# Tuning a nanobody against ribosomal protein eS17

The target is eS17, a protein of the small ribosomal subunit, from Nitrososphaerota. The site combines helical surfaces with neighbouring loops and mixes greasy side chains with positively charged arginines.

Target sequence: MDRIRRISQTLLQRYPDRFTTDFEKNKEVLSELTIISSKTLRNHIAGYITKTLKTGSEEKEVIEAEAQAVQ

Starting nanobody: DVQLVESGGGLVQAGGSLRLSCAASGFTLSSYNMYWGRQAPGKGREWVSGIRGGDGSTAYASSVKGRFTISRDNAKNTLYLQMNNLKPEDTALYYCVKDKEDLDFLTLDMNAGLYWGQGTQVTVSS

Modelled complex:
């Protein structure tokens, strides 16, 4: 878990515009940028990145909706 | 200070062999992911081979797999690329490349801000 988080966070910091909320596309991007020793580890990293971006996107939409309501 | 000095390039006929060397100083070579990259005239940088820090596991681009072998000599702090059955398409400036961090994966992105040597020319005549 910490290994998956560390790798995923490093890749998101280095390539903030290359990953999306689409798991299959994220696996493809990961294969373009890295060689990871096991398929299981690669899939877990792709999943973590996808989940992180979905959560961040949902949080941003809620914050913007609330800010507009206050205005 | 980090230094990477490549050597062993030259002119060779197709089917021939060369061994490239990269003398590293300023860091312990076996602690970092290391790569060979190349750049042919008019083309972008191409990832050729990598060796992982620590365990020394290796990987190769499909275009060179079975013909090229990456290795290291930790006592000499030196990286090697043995190139066999060379083809005109292998003609390029070959670079020794150091990763900035000890990562759990090999980096394929040649634009990732890695440390590059000055390169050694390999020319394969037909």
């Amino acid at each position: 878990m910490d290994r998956i988080r560390r790798i995923s966070q490093t890749l998101l910091q280095r390539y903030p515009d290359r990953f999306t909320t689409d798991f299959e596309k994220n696996k493809e991007v990961l294969s373009e940028l890295t060689i990871i020793s096991s398929k299981t580890l690669r899939n877990h990293i792709a999943g973590y990145i996808t989940k992180t971006l979905k959560t961040g996107s949902e949080e941003k939409e809620v914050i913007e909706a609330e800010a507009q309501a206050v205005q | 200070d980090v230094q990477l000095v490549e050597s062993g390039g030259g002119l060779v006929q197709a089917g021939g062999s060369l061994r490239l060397s990269c003398a590293a100083s300023g860091f312990t070579l076996s602690s970092y992911n290391m790569y060979w990259g190349r750049q042919a005239p008019g083309k972008g940088r191409e990832w050729v081979s990598g060796i992982r820090g620590g365990d020394g596991s290796t990987a190769y681009a499909s275009s060179v797999k079975g013909r090229f072998t990456i290795s290291r000599d930790n006592a000499k702090n030196t990286l090697y690329l043995q190139m066999n059955n060379l083809k005109p398409e292998d003609t390029a400036l070959y670079y020794c490349v150091k990763d900035k961090e000890d990562l759990d994966f090999l980096t394929l992105d040649m634009n990732a801000g890695l440390y590059w040597g000055q390169g050694t020319q390999v020319t394969v005549s037909s």

All structures and binding effects here come from computation, not experiment. Numbering runs sequentially along each chain, without an antibody scheme.

The binder works mainly through its CDR3 loop, which meets the target's R3, I7, L11, Y15 and E32 to I36. Framework residue W47 rests on target I35. Each round alters the baseline, the best design so far. Changed residues are always the binder's, and lie in CDR3 unless noted.

## Round 1: E101->W and D104->V

E101 grazes target R14, while D104 forms a salt bridge with target R3 and touches I7. Are these changes predicted to reinforce the interaction?

No, they likely undermine it, and the variant cannot be placed reliably. Removing acids beside arginines probably costs electrostatic attraction.

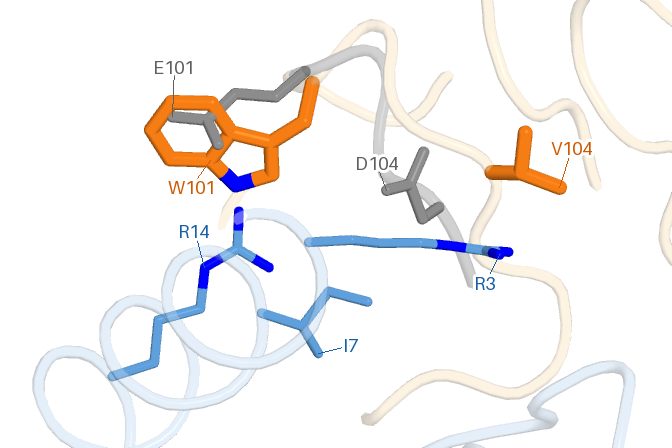
D104->V and E101->W overlaid on the earlier pose near R3, I7 and R14, with old side chains gray, new ones orange and target residues blue. These views use one predicted model apiece and draw its polar contacts as dashes; only those that persist from model to model count as bonds in the text.

## Round 2: F105->Y and A112->K

F105 lies against target I7, L11, T34 and I36, and A112 just reaches Y15. What do these changes do to the predicted strength of the complex?

They strengthen it greatly, and both enter the baseline. Y105 keeps I7, L11 and T34 but loses I36. K112 rests on target Y15 and hydrogen-bonds to the backbone of R14. Lysine's reach may add an anchor while the aromatic ring stays seated, though neither change is tested alone.

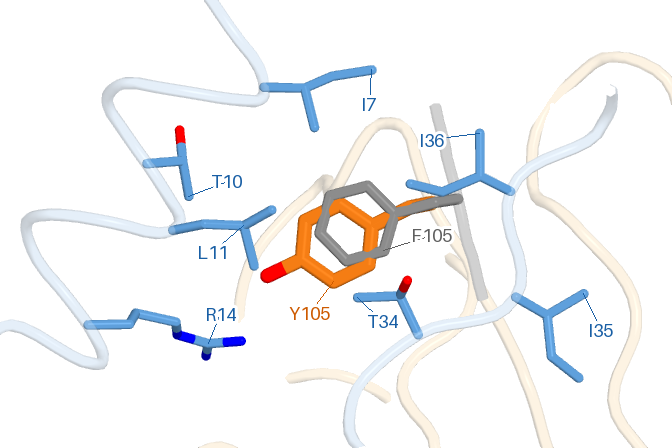
F105->Y among target I7, L11, T34 and I36.

## Round 3: D99->E, T107->Y and L108->F

D99 skims target R14, and T107 skims Y15 and L33. L108 lies along target E32 to I35, pairing backbones with L33. Is the predicted result a gain, a loss or neutral?

A large loss, with no dependable pose. Adjacent new rings may crowd the backbone pairing.

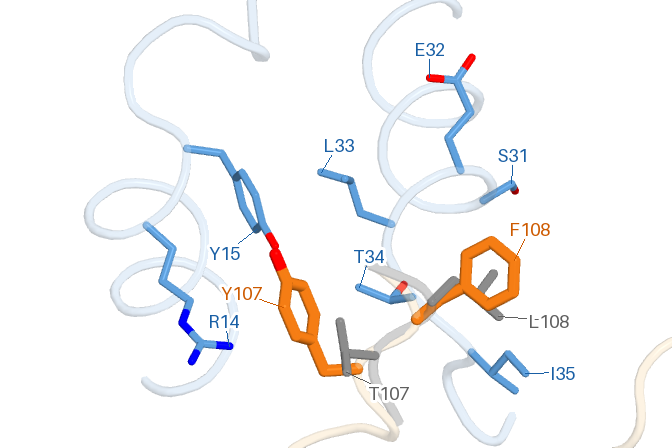
L108->F and T107->Y overlaid on the earlier pose by target Y15 and S31 to I35.

## Round 4: L103->Y and Y105->V

L103 leans on target R14, and Y105 covers I7, L11 and T34. Is this pair likely to reinforce binding?

No, predicted binding falls sharply and the placement is uncertain. Valine may be too short to cover the greasy patch, though Y103 could also contribute.

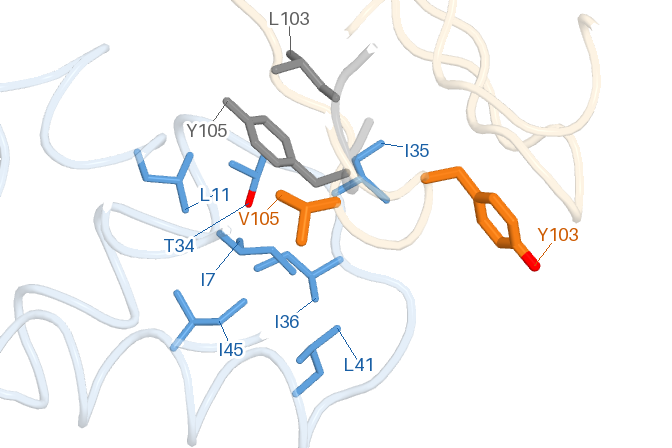
Y105->V and L103->Y with target I7, L11, T34 and I36.

## Round 5: L106->F and K112->E

L106 makes a backbone hydrogen bond with target I35, while K112 holds the R14 backbone and Y15. How does the modelled strength respond?

It drops steeply. F106 keeps the bond and adds contact with I35, but E112 retains only Y15. Binder D109 loses its hydrogen bond to Y15, and binder K100 now presses against the like-charged R14. Disruption around R14 and Y15 plausibly outweighs the extra packing.

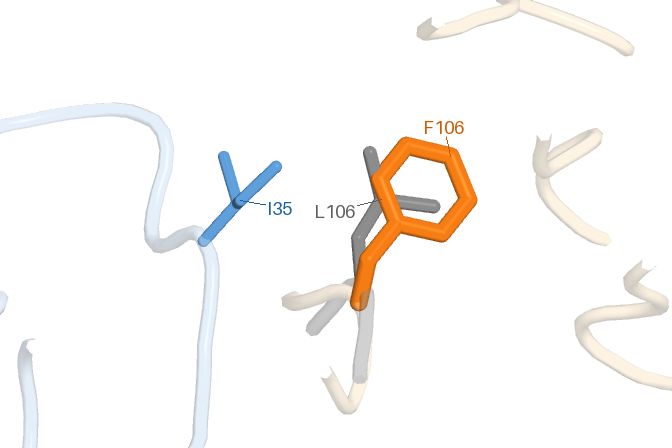
L106->F beside target I35.

## Round 6: A59->Y and L108->G

A59, in CDR2, touches target I35, and L108 lines E32 to I35. Should we expect a gain, a loss or no difference in binding?

A large predicted loss, without a trustworthy pose. Glycine removes packing and loosens the backbone, while tyrosine may not fit where alanine sits.

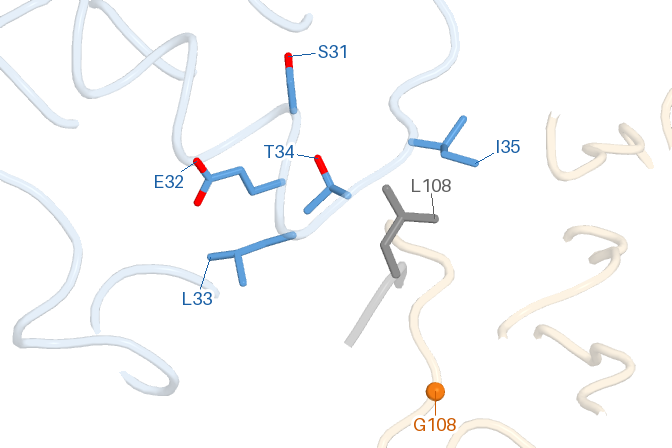
L108->G overlaid on the earlier pose along target S31 to I35.

## Round 7: D104->E and L106->Y

D104 now forms salt bridges with target R3 and R6 and touches I7. L106 bonds to the I35 backbone. Are these changes likely to tighten the interaction?

No, it is predicted to be far weaker, and no clear pose emerges. Glutamate preserves the charge, so the bulky tyrosine is a plausible but unproven cause.

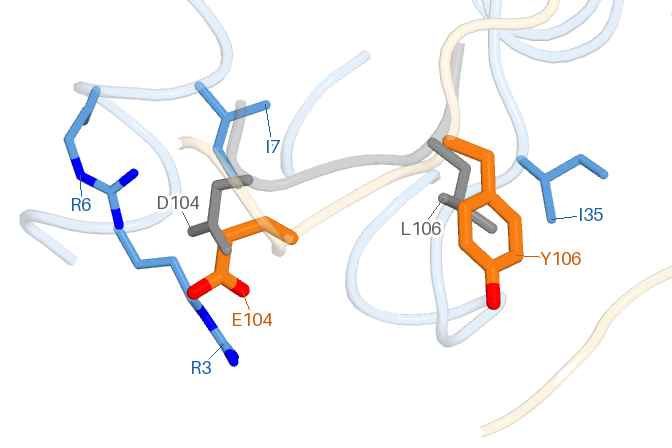
D104->E and L106->Y with target R3, R6, I7 and I35.

## Round 8: Y105->R and L108->F

Y105 sits on target I7, L11 and T34, and L108 runs beside E32 to I35. What happens to the computed strength?

It falls a long way, and the binder has no settled position. Arginine brings charge to a greasy patch, which probably hurts, and F108 appears in a losing variant again.

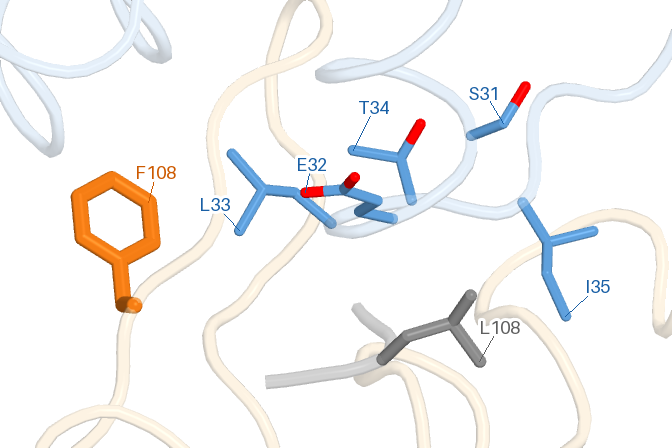
L108->F overlaid on the earlier pose next to target S31 to I35.

## Round 9: D102->I and L108->K

D102 has no lasting contact with the target. L108 touches target E32 to I35 and pairs backbones with L33. Does the prediction show a gain, a loss or neither?

A gain, and both changes join the baseline. K108 keeps leucine's contacts and adds a hydrogen bond to the target's S31 backbone. Binder D104 gains a backbone-mediated hydrogen bond with R3, and Y105 reaches I36. Lysine's carbon chain seems to replace leucine while its tip finds a polar partner. I102 stays clear of the target, so any contribution is probably indirect.

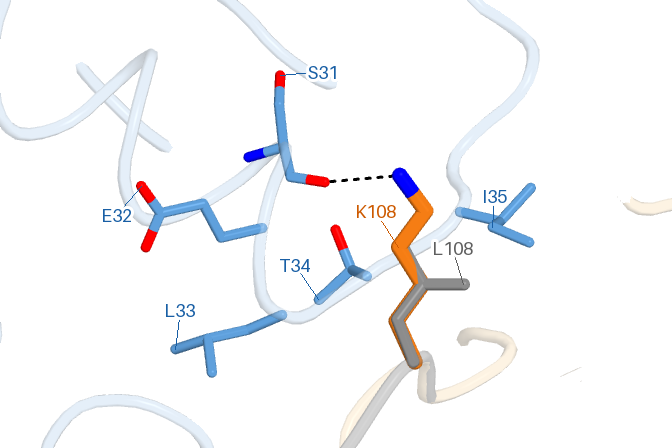
L108->K along target S31 to I35.

## Round 10: E101->P and D104->R

In this baseline E101 forms a salt bridge with target R14, while D104 engages R3, R6 and I7. Is binding likely to be reinforced?

No, it is likely undermined severely, and the pose is unreliable. Proline removes an acid and constrains the loop, while R104 would face arginines that repel it.

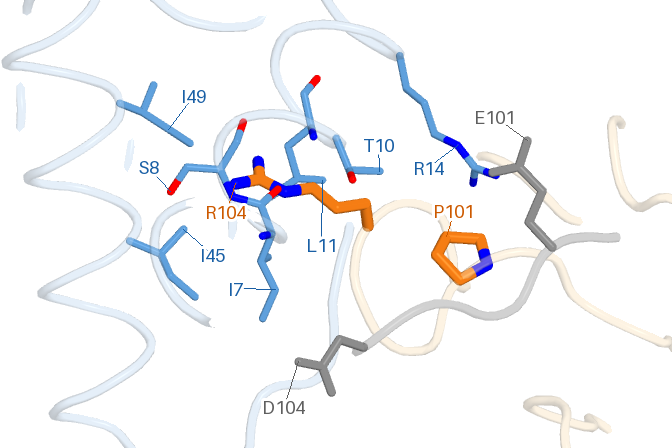
D104->R and E101->P overlaid on the earlier pose with target I7, T10, L11 and R14.

## Round 11: D104->Q, Y105->W and K108->M

D104 holds target R3 and R6, Y105 covers the patch around L11, and K108 spans S31 to I35. What does this trio do to predicted strength?

It weakens the complex greatly. Q104 touches only I7, W105 trades I36 for T10, and M108 loses S31 and E32. Much of the packing survives, so the missing salt bridges and hydrogen bonds are a likely explanation.

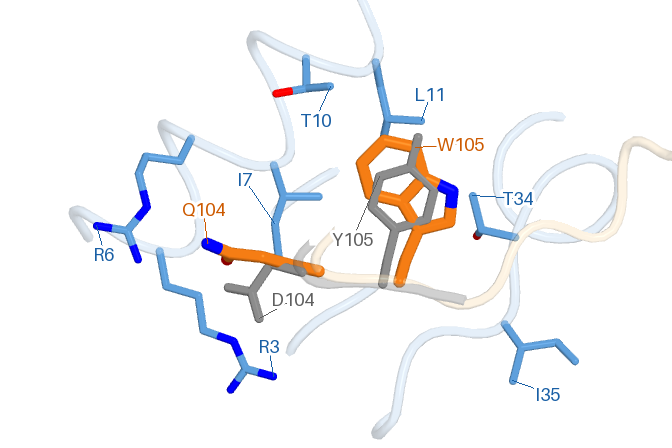
Y105->W and D104->Q near target R3, R6, I7, T10 and L11.

## Round 12: D104->I and T107->M

D104 pairs with target R3 and R6, and T107 now hydrogen-bonds to the L33 backbone. Is this a predicted gain, loss or draw?

A heavy loss, with no credible placement. Greasy side chains probably cannot replace these polar interactions.

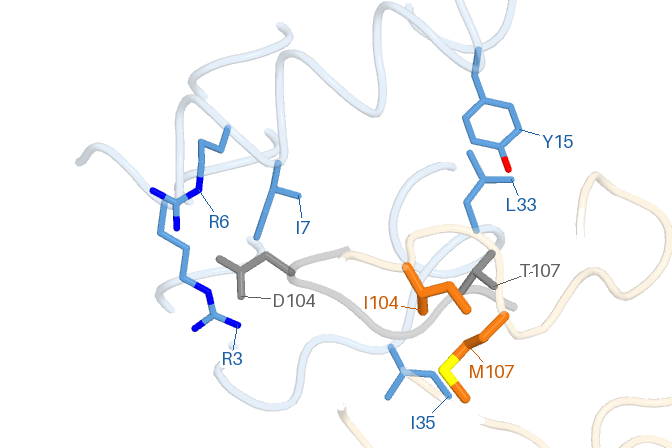
D104->I and T107->M overlaid on the earlier pose near target R3, R6 and L33.

## Round 13: Y105->K and L106->F

Y105 contacts target I7, L11, T34 and I36, and L106 pairs backbones with I35. Are these changes expected to reinforce the interaction?

No, predicted binding is far poorer and the pose is unresolved. Lysine, like arginine, may suit the greasy patch badly, and F106 could share the blame.

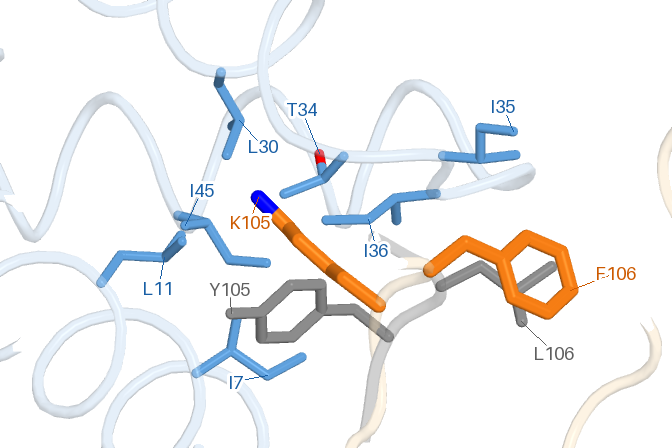
Y105->K and L106->F overlaid on the earlier pose by target I7, L11, I35 and I36.

## Round 14: R52->N, G53->A and D104->E

In CDR2, R52 sits near the like-charged target R3, and G53 makes no stable contact. D104 engages R3, R6 and I7. How does the modelled complex fare?

It strengthens, and all three changes enter the baseline. N52 and A53 stay off the target, and E104 keeps R6 and I7 but releases R3. Binder Y105 gains a hydrogen bond to R14 and K112 now leans on that residue, while T107 loses its bond to L33. Less repulsion and a better grip on R14 may both help. E104's presence here also points toward Y106 as the trouble in round 7.

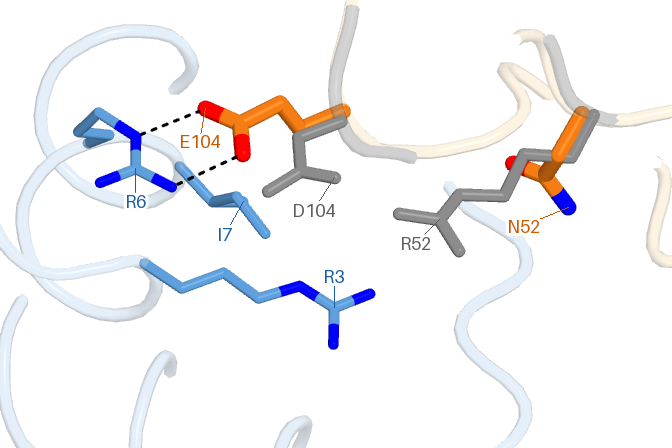
D104->E and R52->N near target R3, R6 and I7.

## Round 15: L106->Y and D109->W

L106 bonds to the target's I35 backbone, and D109 touches and hydrogen-bonds to Y15. Is the computed effect a gain, a loss or neutral?

A large loss, and the binder cannot be positioned with confidence. Tryptophan cannot accept a hydrogen bond as aspartate does, and Y106 may again crowd the loop.

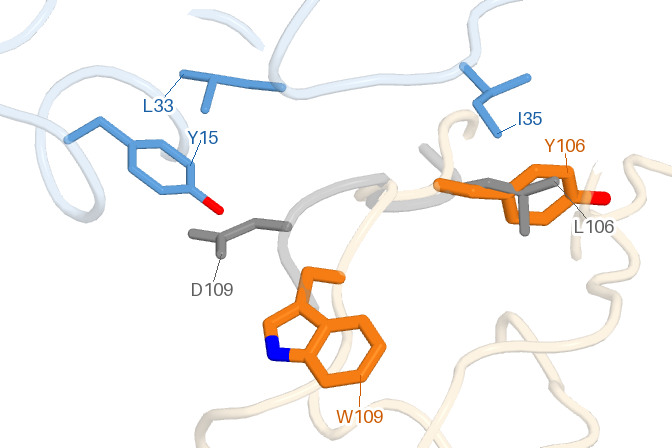
L106->Y and D109->W with target Y15, L33 and I35.

## Round 16: A59->G, L106->S and K108->R

CDR2's A59 and L106 both meet target I35, and K108 spans S31 to I35. Is the interaction likely to be reinforced?

No, it is predicted to suffer badly, leaving no firm pose. Smaller residues may loosen the fit around I35, and arginine's broad tip may not substitute for lysine's.

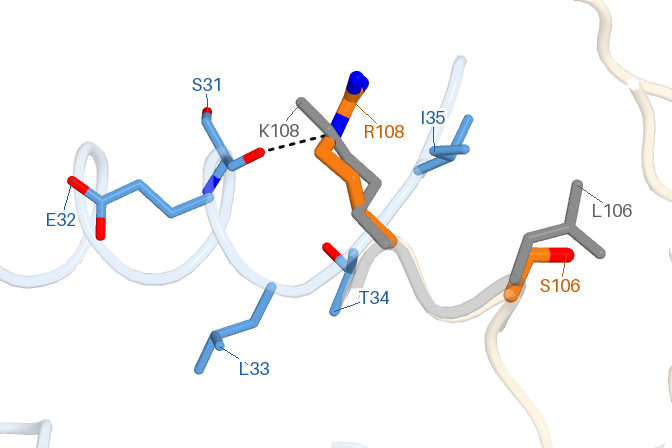
K108->R and L106->S beside target S31 to I35.

## Round 17: L103->F and E104->D

L103 rests against target R14, while E104 forms a salt bridge with R6 and touches I7. What do these changes do to predicted strength?

They reduce it greatly. D104 keeps R6 and I7, and binder T107 regains its bond to L33. However, F103 leaves R14, which also loses its salt bridge with E101 and its hydrogen bond with Y105. That lost grip is the likeliest cause, though either change could trigger it.

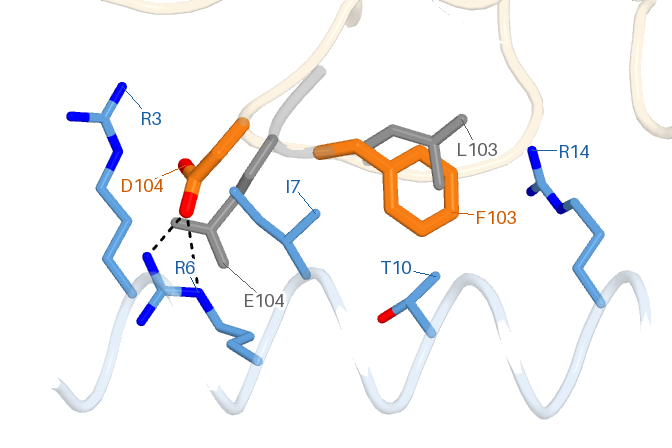
E104->D and L103->F with target R6, I7 and R14.

## What this target wants

The best design comes from round 14 and carries R52->N, G53->A, D102->I, D104->E, F105->Y, L108->K and A112->K. It is predicted to bind far better than the start, with a confidently modelled interface.

Final nanobody: DVQLVESGGGLVQAGGSLRLSCAASGFTLSSYNMYWGRQAPGKGREWVSGINAGDGSTAYASSVKGRFTISRDNAKNTLYLQMNNLKPEDTALYYCVKDKEILEYLTKDMNKGLYWGQGTQVTVSS

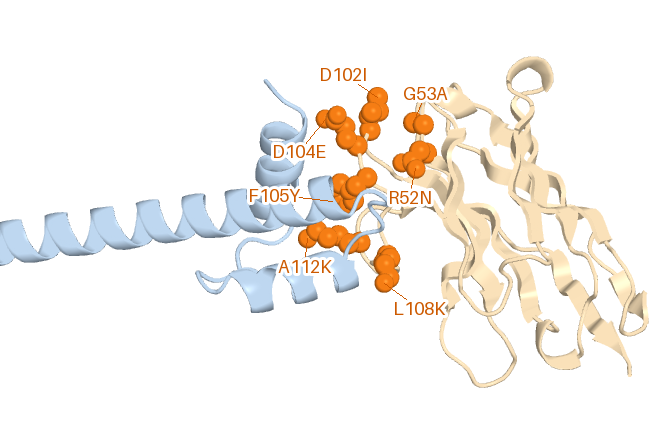
The whole final complex, with the target pale blue, the binder pale orange and side chains that differ from the start as orange spheres.

The predictions favor an acid at binder position 104, facing target R6, and tyrosine at 105, covering I7, L11, T34 and I36. They favor surrounding target R14 with binder E101, L103, Y105 and K112, while D109 and K112 hold Y15. Along the target's S31 to I35 stretch, they favor leucine at 106 and lysine at 108, both pairing through their backbones, with W47 and A59 against I35.

Changes were always combined, so individual effects remain inferences. Still, the predictions disfavor variants that remove the acid at 104, put a small, charged or oversized residue at 105, replace L106, or add rings at 103 or 107 to 109.